The target is an NlpC/P60 family protein from Clostridioides: AKCPGTKIDGKTYTVTDRGGAIGLKNGVYRIDILMSSEKECNDFGRRKGTIIIGDGTGYTNVTGKAGTVIAEAKKHLGKPYKWGGNGPSNFDCSGLMVYCFKKVNVNLPRTSRQQATKGKKVEKNNLQAGDLVFFHNPISHVGLYIGNGEFIEAPTTGKNVRISKLSSRKDFNTARRVL

The starting design is a 68-residue minibinder: QPRYFDQNGRELSDRTRRRFLALARRLARKTSDAESLLQMLEGFAMDEGLRNVSEASMPRVVADVRAQ

Co-folded model of the target and the binder:
């Protein structure tokens, strides 16, 4: 049996079976602690620290301007793609970026090819949350890198704003850091 | 021959239709992936003066050029 969440100073988290992810608050590490019986929950008891809920949560702790842009983009998950869409009800790929980056006073140009000329070039292996990722040759698509190999995009007609895996793309072109 | 429409529901002129098809065929040589082709078409149609082509015509032309 699974026990209820265990409180550790400052935060309460639900214990998972295995694995760990890092939840960050004031520098405290988060730990997934597997407990499968009432005895294990009782033995765990009172401990200082952070208990991690679930897997793969590191990018939820992005701060600063990148965190603001990503939080804004996440508000639009599930909204329909619309060719030429500028938000807030629907977006095309580059329109989503224009809309979200305006929240941090960065005025991106309207098309993905124009956006790919801004900021500094970032190599794929140096991506950070908040970077723009561009696809196709010549460039015709853009997404917002959110860490852990994932990006948010307004993908194409008939689809909705979604989180996609960079590893599933064969057509990565370049990345840009404008923040 | 395939029919494509503008945003008002009117059939494209012969010139616009030829340019739209030519763009779609050119892009289809760069990828076998339908979603990638549609993304490219949507990106370049805006730059190529094809903004008046209806949104519904975009996936249609992709299907048509992929069929042959």
């Amino acid at each position: 049996a699974k026990c209820p969440g265990t409180k550790i100073d400052g935060k309460t988290y639900t214990v998972t079976d295995r694995g760990g992810a890092i939840g960050l608050k004031n520098g405290v590490y988060r730990i997934d602690i597997l407990m499968s019986s009432e005895k294990e929950c009782n033995d765990f008891g009172r401990r200082k620290g952070t208990i991690i809920i679930g897997d793969g949560t590191g990018y939820t702790n992005v701060t600063g301007k990148a965190g603001t842009v990503i939080a804004e983009a996440k508000k639009h998950l599930g909204k329909p793609y619309k060719w030429g869409g500028n938000g807030p009800s629907n977006f095309d790929c580059s329109g989503l970026m224009v809309y979200c980056f305006k929240k941090v006073n960065v005025n991106l140009p309207r098309t993905s090819r124009q956006q790919a000329t801004k900021g500094k070039k970032v190599e794929k292996n140096n991506l950070q949350a908040g970077d723009l990722v561009f696809f196709h040759n010549p460039i015709s698509h853009v997404g917002l890198y959110i860490g852990n190999g994932e990006f948010i995009e307004a993908p194409t007609t008939g689809k909705n704003v979604r989180i996609s895996k960079l590893s599933s793309r064969k057509d990565f072109n370049t990345a840009r850091r404008v923040l | 021959q395939p029919r494509y429409f503008d945003q008002n529901g009117r059939e494209l002129s012969d010139r616009t239709r030829r340019r739209f098809l030519a763009l779609a065929r050119r892009l289809a040589r760069k990828t076998s992936d339908a979603e990638s082709l549609l993304q490219m078409l949507e990106g370049f149609a805006m730059d190529e003066g094809l903004r008046n082509v209806s949104e519904a015509s975009m996936p249609r032309v992709v299907a048509d050029v992929r069929a042959q």

One side of the target site is formed by loops carrying Tyr81, Lys82 and Trp83, and Pro155 through Lys159. The rest includes His136, Pro138, Ser140, His141 and several arginines. The binder engages it mainly through helix 2, with support from helices 1 and 3. Throughout, residues numbered 68 or below are the binder's, and higher numbers are the target's. All structures and binding outcomes here come from computation, and none has been measured.

## Variant 1: Glu35Phe

Glu35Phe, in helix 2, leaves predicted affinity about the same. The glutamate packs on target Thr156 and forms a salt bridge with Arg162. Phenylalanine keeps Thr156 and trades the bridge for packing on Lys159, perhaps an even exchange. The starting design remains the running best.

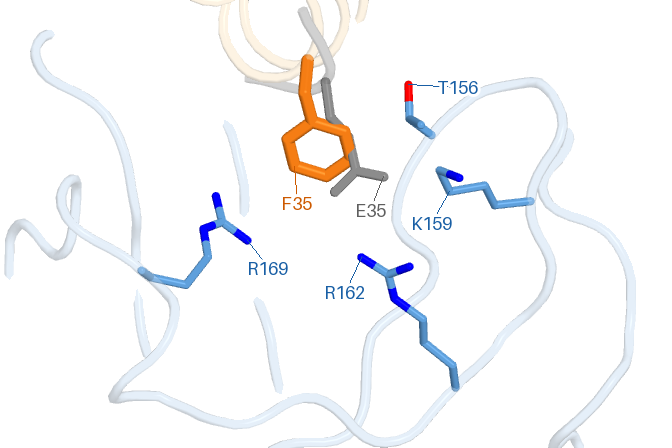
Glu35Phe near target Thr156, Lys159 and Arg162, with the old side chain gray, the new one orange and target residues blue. Here and below, any dashes link polar atoms that lie close in one sampled model; the text goes by what most predictions agree on, which may be fewer bonds.

## Variant 2: Ser36Ile and Gln39Glu

Together, Ser36Ile and Gln39Glu in helix 2 are predicted to destabilize the complex. Isoleucine loses the serine's hydrogen bond to target Asp171. Glu39 keeps the glutamine's bonds to His136 and His141 and forms a salt bridge with Arg169, but cannot donate to the Pro155 backbone and sits near the acidic Glu153 and Asp171. Repulsion may contribute, though either mutation could be responsible. Neither is kept.

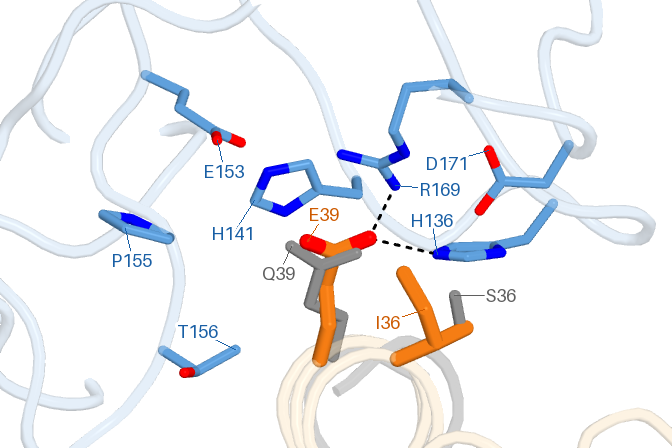
Ser36Ile and Gln39Glu among target His136, His141, Glu153, Arg169 and Asp171.

## Variant 3: Leu38Tyr

With Leu38Tyr in helix 2, predicted affinity is far lower. Both side chains rest on target Thr156, but Met40 loses its contact with Ser140 and Glu55 its hydrogen bond to the Trp83 backbone. The larger ring may disturb how the binder seats. Leucine stays.

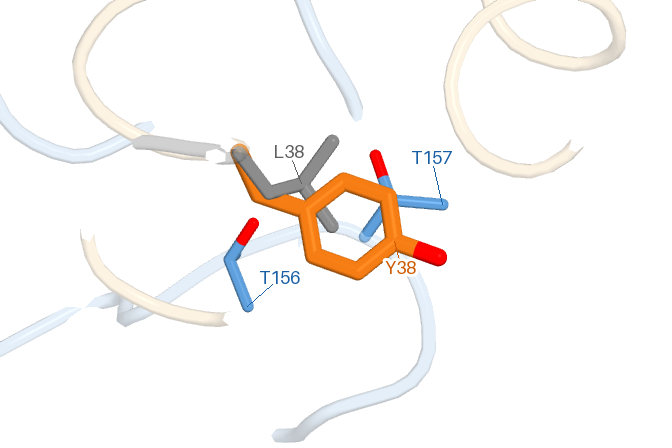
Leu38Tyr beside target Thr156 and Thr157.

## Variant 4: Phe44Gly

Phe44Gly is predicted to destabilize the complex severely and is dropped. The phenylalanine lies against target Arg113, Pro138 and Ser140; the variant cannot be placed reliably, so its contacts are unknown. Glycine removes the side chain and may also loosen helix 2.

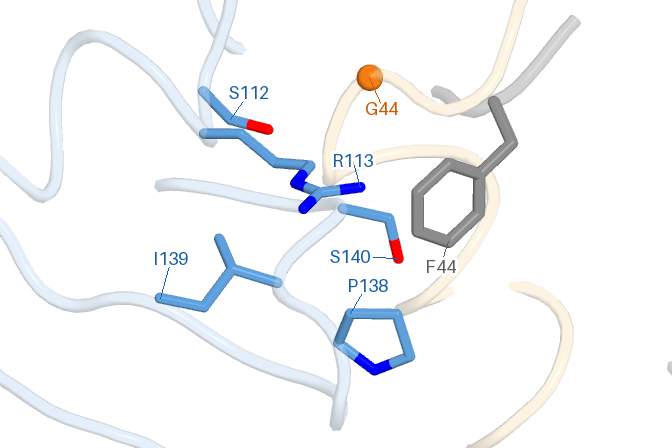
Phe44Gly laid onto the earlier design's pose, near target Arg113, Pro138 and Ser140.

## Variant 5: Phe44Glu and Glu55Asp

Predicted affinity is higher with Phe44Glu and Glu55Asp, and this variant becomes the running best. Glu44 only grazes the ring's former partners, but brings negative charge near target Arg113. In helix 3, Asp55 keeps the Lys82 salt bridge while giving up Trp83 and Thr157. Elsewhere, Met46 and Asp47 gain contacts with Thr111, and Lys30 bonds to the Asn137 backbone. Neither mutation can be credited alone, but the ring is dispensable here, suggesting that glycine's problem may be flexibility.

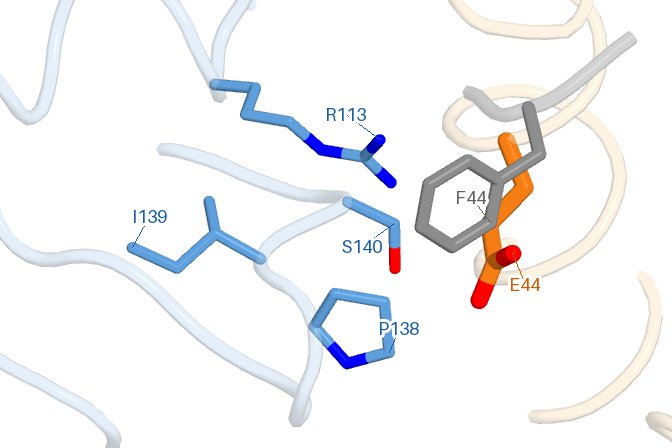
Phe44Glu with target Arg113, Pro138 and Ser140.

## Variant 6: Leu50Arg and Arg51Lys

The loop mutations Leu50Arg and Arg51Lys lower predicted affinity and are discarded. The original residues just brush target Trp83, and their replacements make no consistent contact with the target. The contacts do not explain the loss.

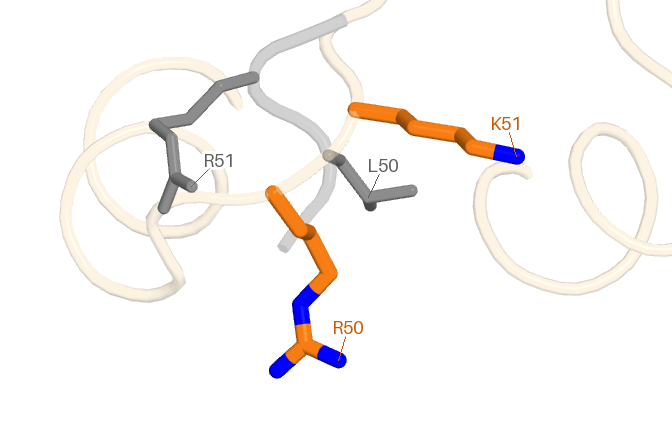
Leu50Arg and Arg51Lys, with the old binder laid onto the new pose and no target residue close enough to draw.

## Variant 7: Ala45Glu and Leu50Ile

Combining Ala45Glu in helix 2 with Leu50Ile in the loop gives far lower predicted affinity. Ala45 sits against target Trp83, which Leu50 scarcely reaches. A long, charged side chain may fit poorly against that indole, but with paired mutations and no trustworthy pose, this is conjecture. The running best is unchanged.

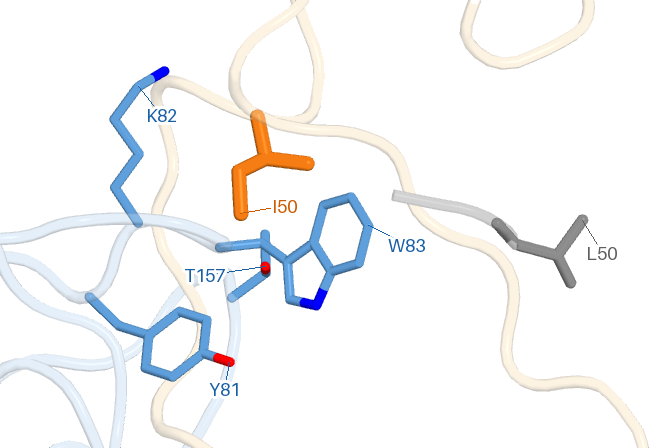
Leu50Ile laid onto the earlier design's pose, with target Tyr81, Lys82, Trp83 and Thr157.

## Variant 8: Lys30Ser and Ala45Val

Lys30Ser, in helix 1, and Ala45Val are jointly predicted to destabilize the complex. Serine loses the lysine's hydrogen bond to the target Asn137 backbone, while valine still packs on Trp83. The cost could come from that bond or from valine's branching, which suits a helix less well than alanine. Neither is carried forward.

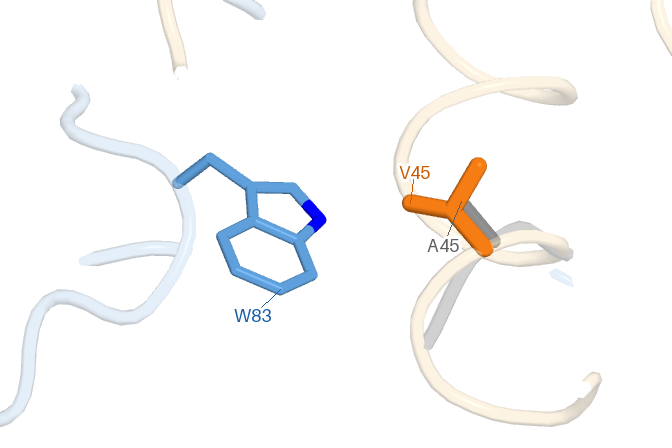
Ala45Val against target Trp83.

## Variant 9: Gln39Leu and Leu50Val

Predicted affinity is much lower for Gln39Leu with Leu50Val, and the pair is dropped. Gln39 hydrogen-bonds to target His136, His141, Arg169 and the Pro155 backbone, which a leucine side chain cannot do. That seems a likelier cause than changing the peripheral Leu50, but the variant's pose is uncertain and the effects cannot be separated.

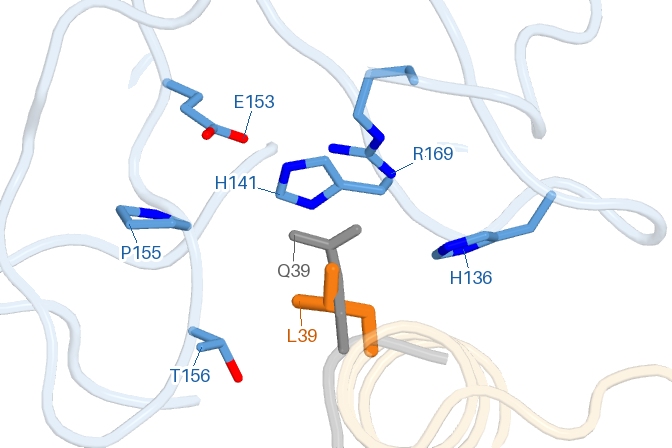
Gln39Leu with target His136, His141, Pro155 and Arg169.

## Variant 10: Glu42Thr

Glu42Thr, in helix 2, is predicted to destabilize the complex greatly. The glutamate hydrogen-bonds to target Tyr81, Thr156 and Thr157, and its backbone bonds to Trp83. Threonine retains only packing on Trp83. Since even the backbone bond goes, along with contacts from Lys30 and Asp47, the branched residue may shift the helix. Glu42 stays.

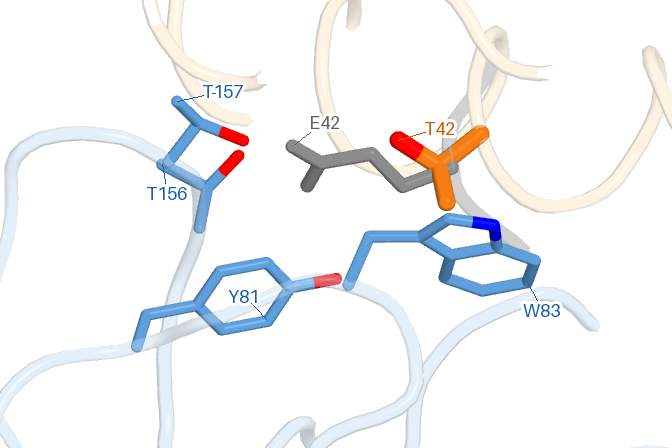
Glu42Thr among target Tyr81, Trp83, Thr156 and Thr157.

## Variant 11: Leu38Phe

Leu38Phe makes predicted affinity far lower and is not kept. The ring touches target Thr157 as well as the leucine's partner Thr156, but Glu42 loses its hydrogen bonds to Thr156 and the Thr157 backbone. Taken with tyrosine, this suggests that an aromatic ring is too bulky beside this loop.

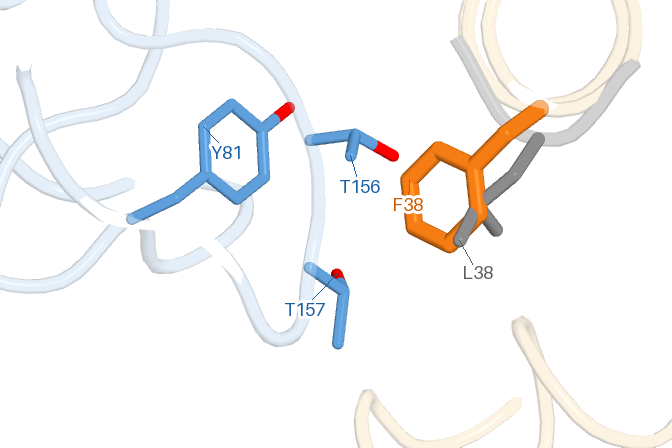
Leu38Phe near target Tyr81, Thr156 and Thr157.

## Variant 12: Asp55Asn and Met58Phe

In helix 3, Asp55Asn and Met58Phe are predicted to stabilize the complex, and both enter the running best. Asn55 exchanges the salt bridge with target Lys82 for packing on Lys82 and Trp83 and a hydrogen bond to the Trp83 backbone. Phe58 packs on Trp83, as methionine did. An amide can donate to a backbone carbonyl and a phenyl ring suits an indole, so either or both may help.

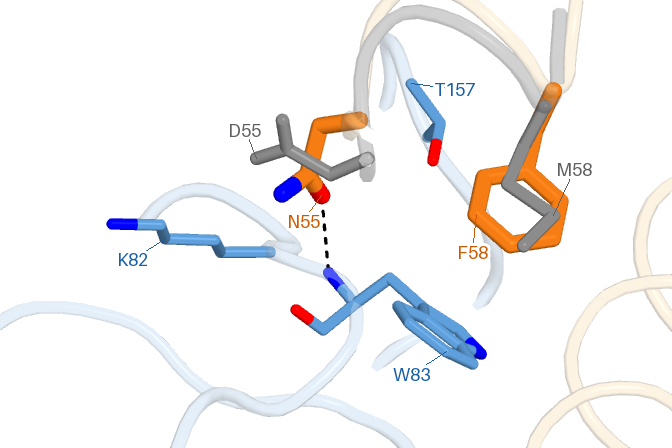
Asp55Asn and Met58Phe with target Lys82, Trp83 and Thr157.

## Variant 13: Pro59Arg

Pro59Arg, in helix 3, gives higher predicted affinity and is carried forward. Proline only packs on target Thr157, whereas arginine also hydrogen-bonds to it and reaches Gly158. Elsewhere, Gln7 gains a bond to the Trp83 backbone, while Glu42 loses a bond to Thr157. A long hydrogen-bond donor plausibly suits this polar loop, and removing proline may also help the helix.

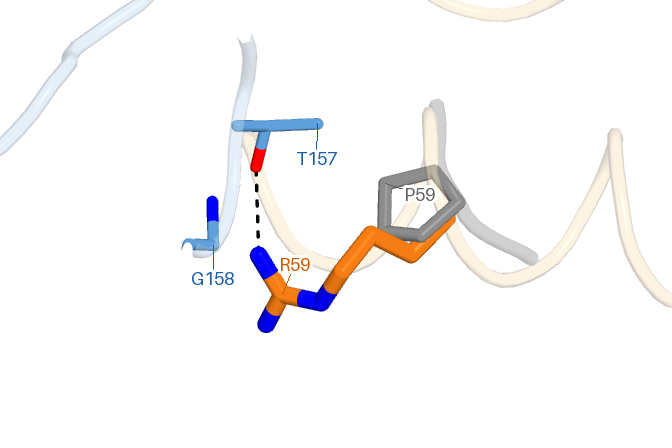
Pro59Arg beside target Thr157 and Gly158.

## Variant 14: Leu38Val

Predicted affinity is essentially unchanged by Leu38Val, so the running best keeps leucine. Valine hardly reaches target Thr156 and Thr157, where leucine packs, and Glu35 loses its Arg162 salt bridge. Position 38 appears to tolerate lost packing better than added bulk.

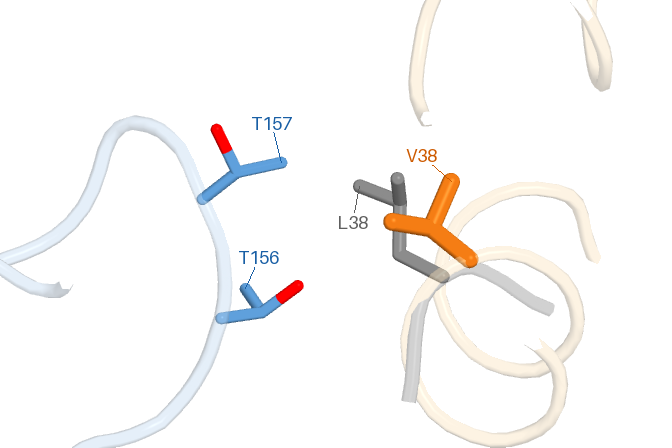
Leu38Val next to target Thr156 and Thr157.

## Variant 15: Glu42Ala

Glu42Ala has little effect on predicted affinity and is not adopted. Alanine gives up all the glutamate's side-chain contacts, including bonds to target Tyr81 and Thr156, but preserves the backbone bond to Trp83. Threonine's penalty may therefore reflect its shape more than the missing carboxylate. However, the binder now carries Asn55, Phe58 and Arg59, which could cushion the loss.

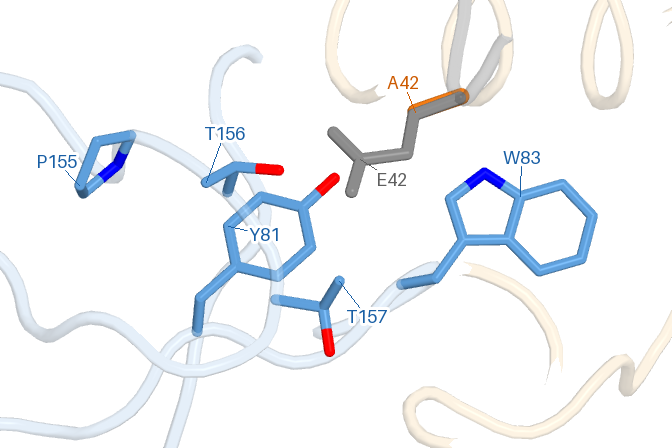
Glu42Ala with target Tyr81, Trp83, Thr156 and Thr157.

## Variant 16: Asn55Glu and Arg59Ala

Asn55Glu with Arg59Ala is predicted to destabilize the complex strongly, and both are discarded. Glu55 restores the salt bridge to target Lys82 and still bonds to the Trp83 backbone, but lacks the bond Asn55 now makes to the Tyr81 backbone. Ala59 loses the arginine's hold on Thr157 and Gly158. Given the result for Pro59Arg alone, removing arginine probably accounts for part of the drop.

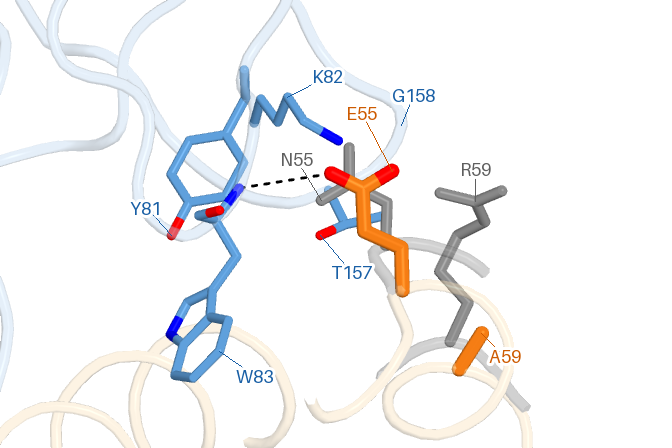
Asn55Glu and Arg59Ala near target Tyr81, Lys82, Trp83, Thr157 and Gly158.

## Variant 17: Gln7Tyr and Met40Asp

With Gln7Tyr in a loop and Met40Asp in helix 2, predicted affinity is lower. Tyr7 retains the bond to the target Trp83 backbone, and Asp40 keeps His136 while adding a hydrogen bond to Ser140. Leu38, Gln39 and Val53 each lose some packing, which may outweigh the new bonding, though the cause is unclear. Neither mutation is kept.

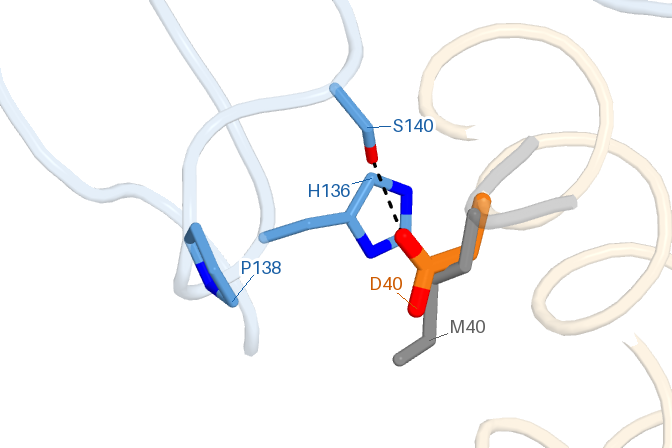
Met40Asp with target His136, Pro138 and Ser140.

## What the target wants

The best design overall is variant 13, carrying Phe44Glu, Glu55Asn, Met58Phe and Pro59Arg relative to the start. Its predicted affinity is far higher than the starting design's, and its interface is modelled with confidence.

Its sequence is: QPRYFDQNGRELSDRTRRRFLALARRLARKTSDAESLLQMLEGEAMDEGLRNVSNASFRRVVADVRAQ

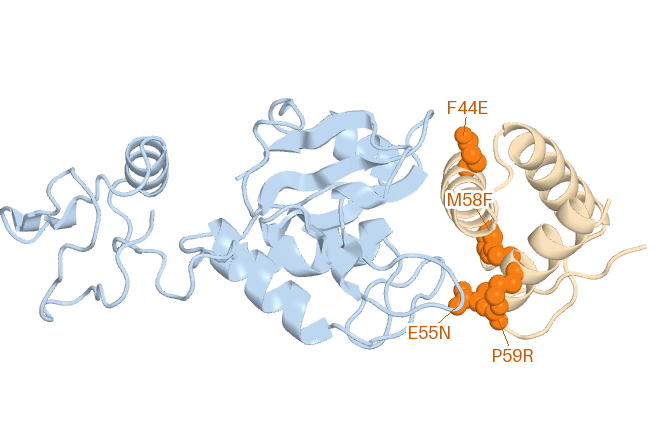
The final complex, with the target pale blue, the binder pale orange and side chains that differ from the start as orange spheres.

The predictions favor a binder that surrounds target Trp83 with nonpolar side chains and hydrogen-bonds to the nearby loops. Ala45, Met46, Val53 and Phe58 supply the packing, while the amides Gln7 and Asn55 bond to the target backbone. A long donor at position 59 engages Thr157 and Gly158, and arginine there is the only gain isolated to one mutation. Elsewhere, the favored design keeps neutral, polar Gln39 against His136 and His141, and its acidic Glu44 and Asp47 form salt bridges with Arg113. The support for Gln39, Glu44, Ala45, Asn55 and Phe58 comes from paired mutations, so it is less certain.

In helix 2, the predictions favor a modest aliphatic residue at 38 and glutamate or alanine at 42, with the backbone bond to Trp83 intact; the Glu35 salt bridge appears optional. They argue against aromatics at 38, threonine at 42 and glycine at 44, and more tentatively against replacing Gln39, enlarging Ala45 or altering Leu50.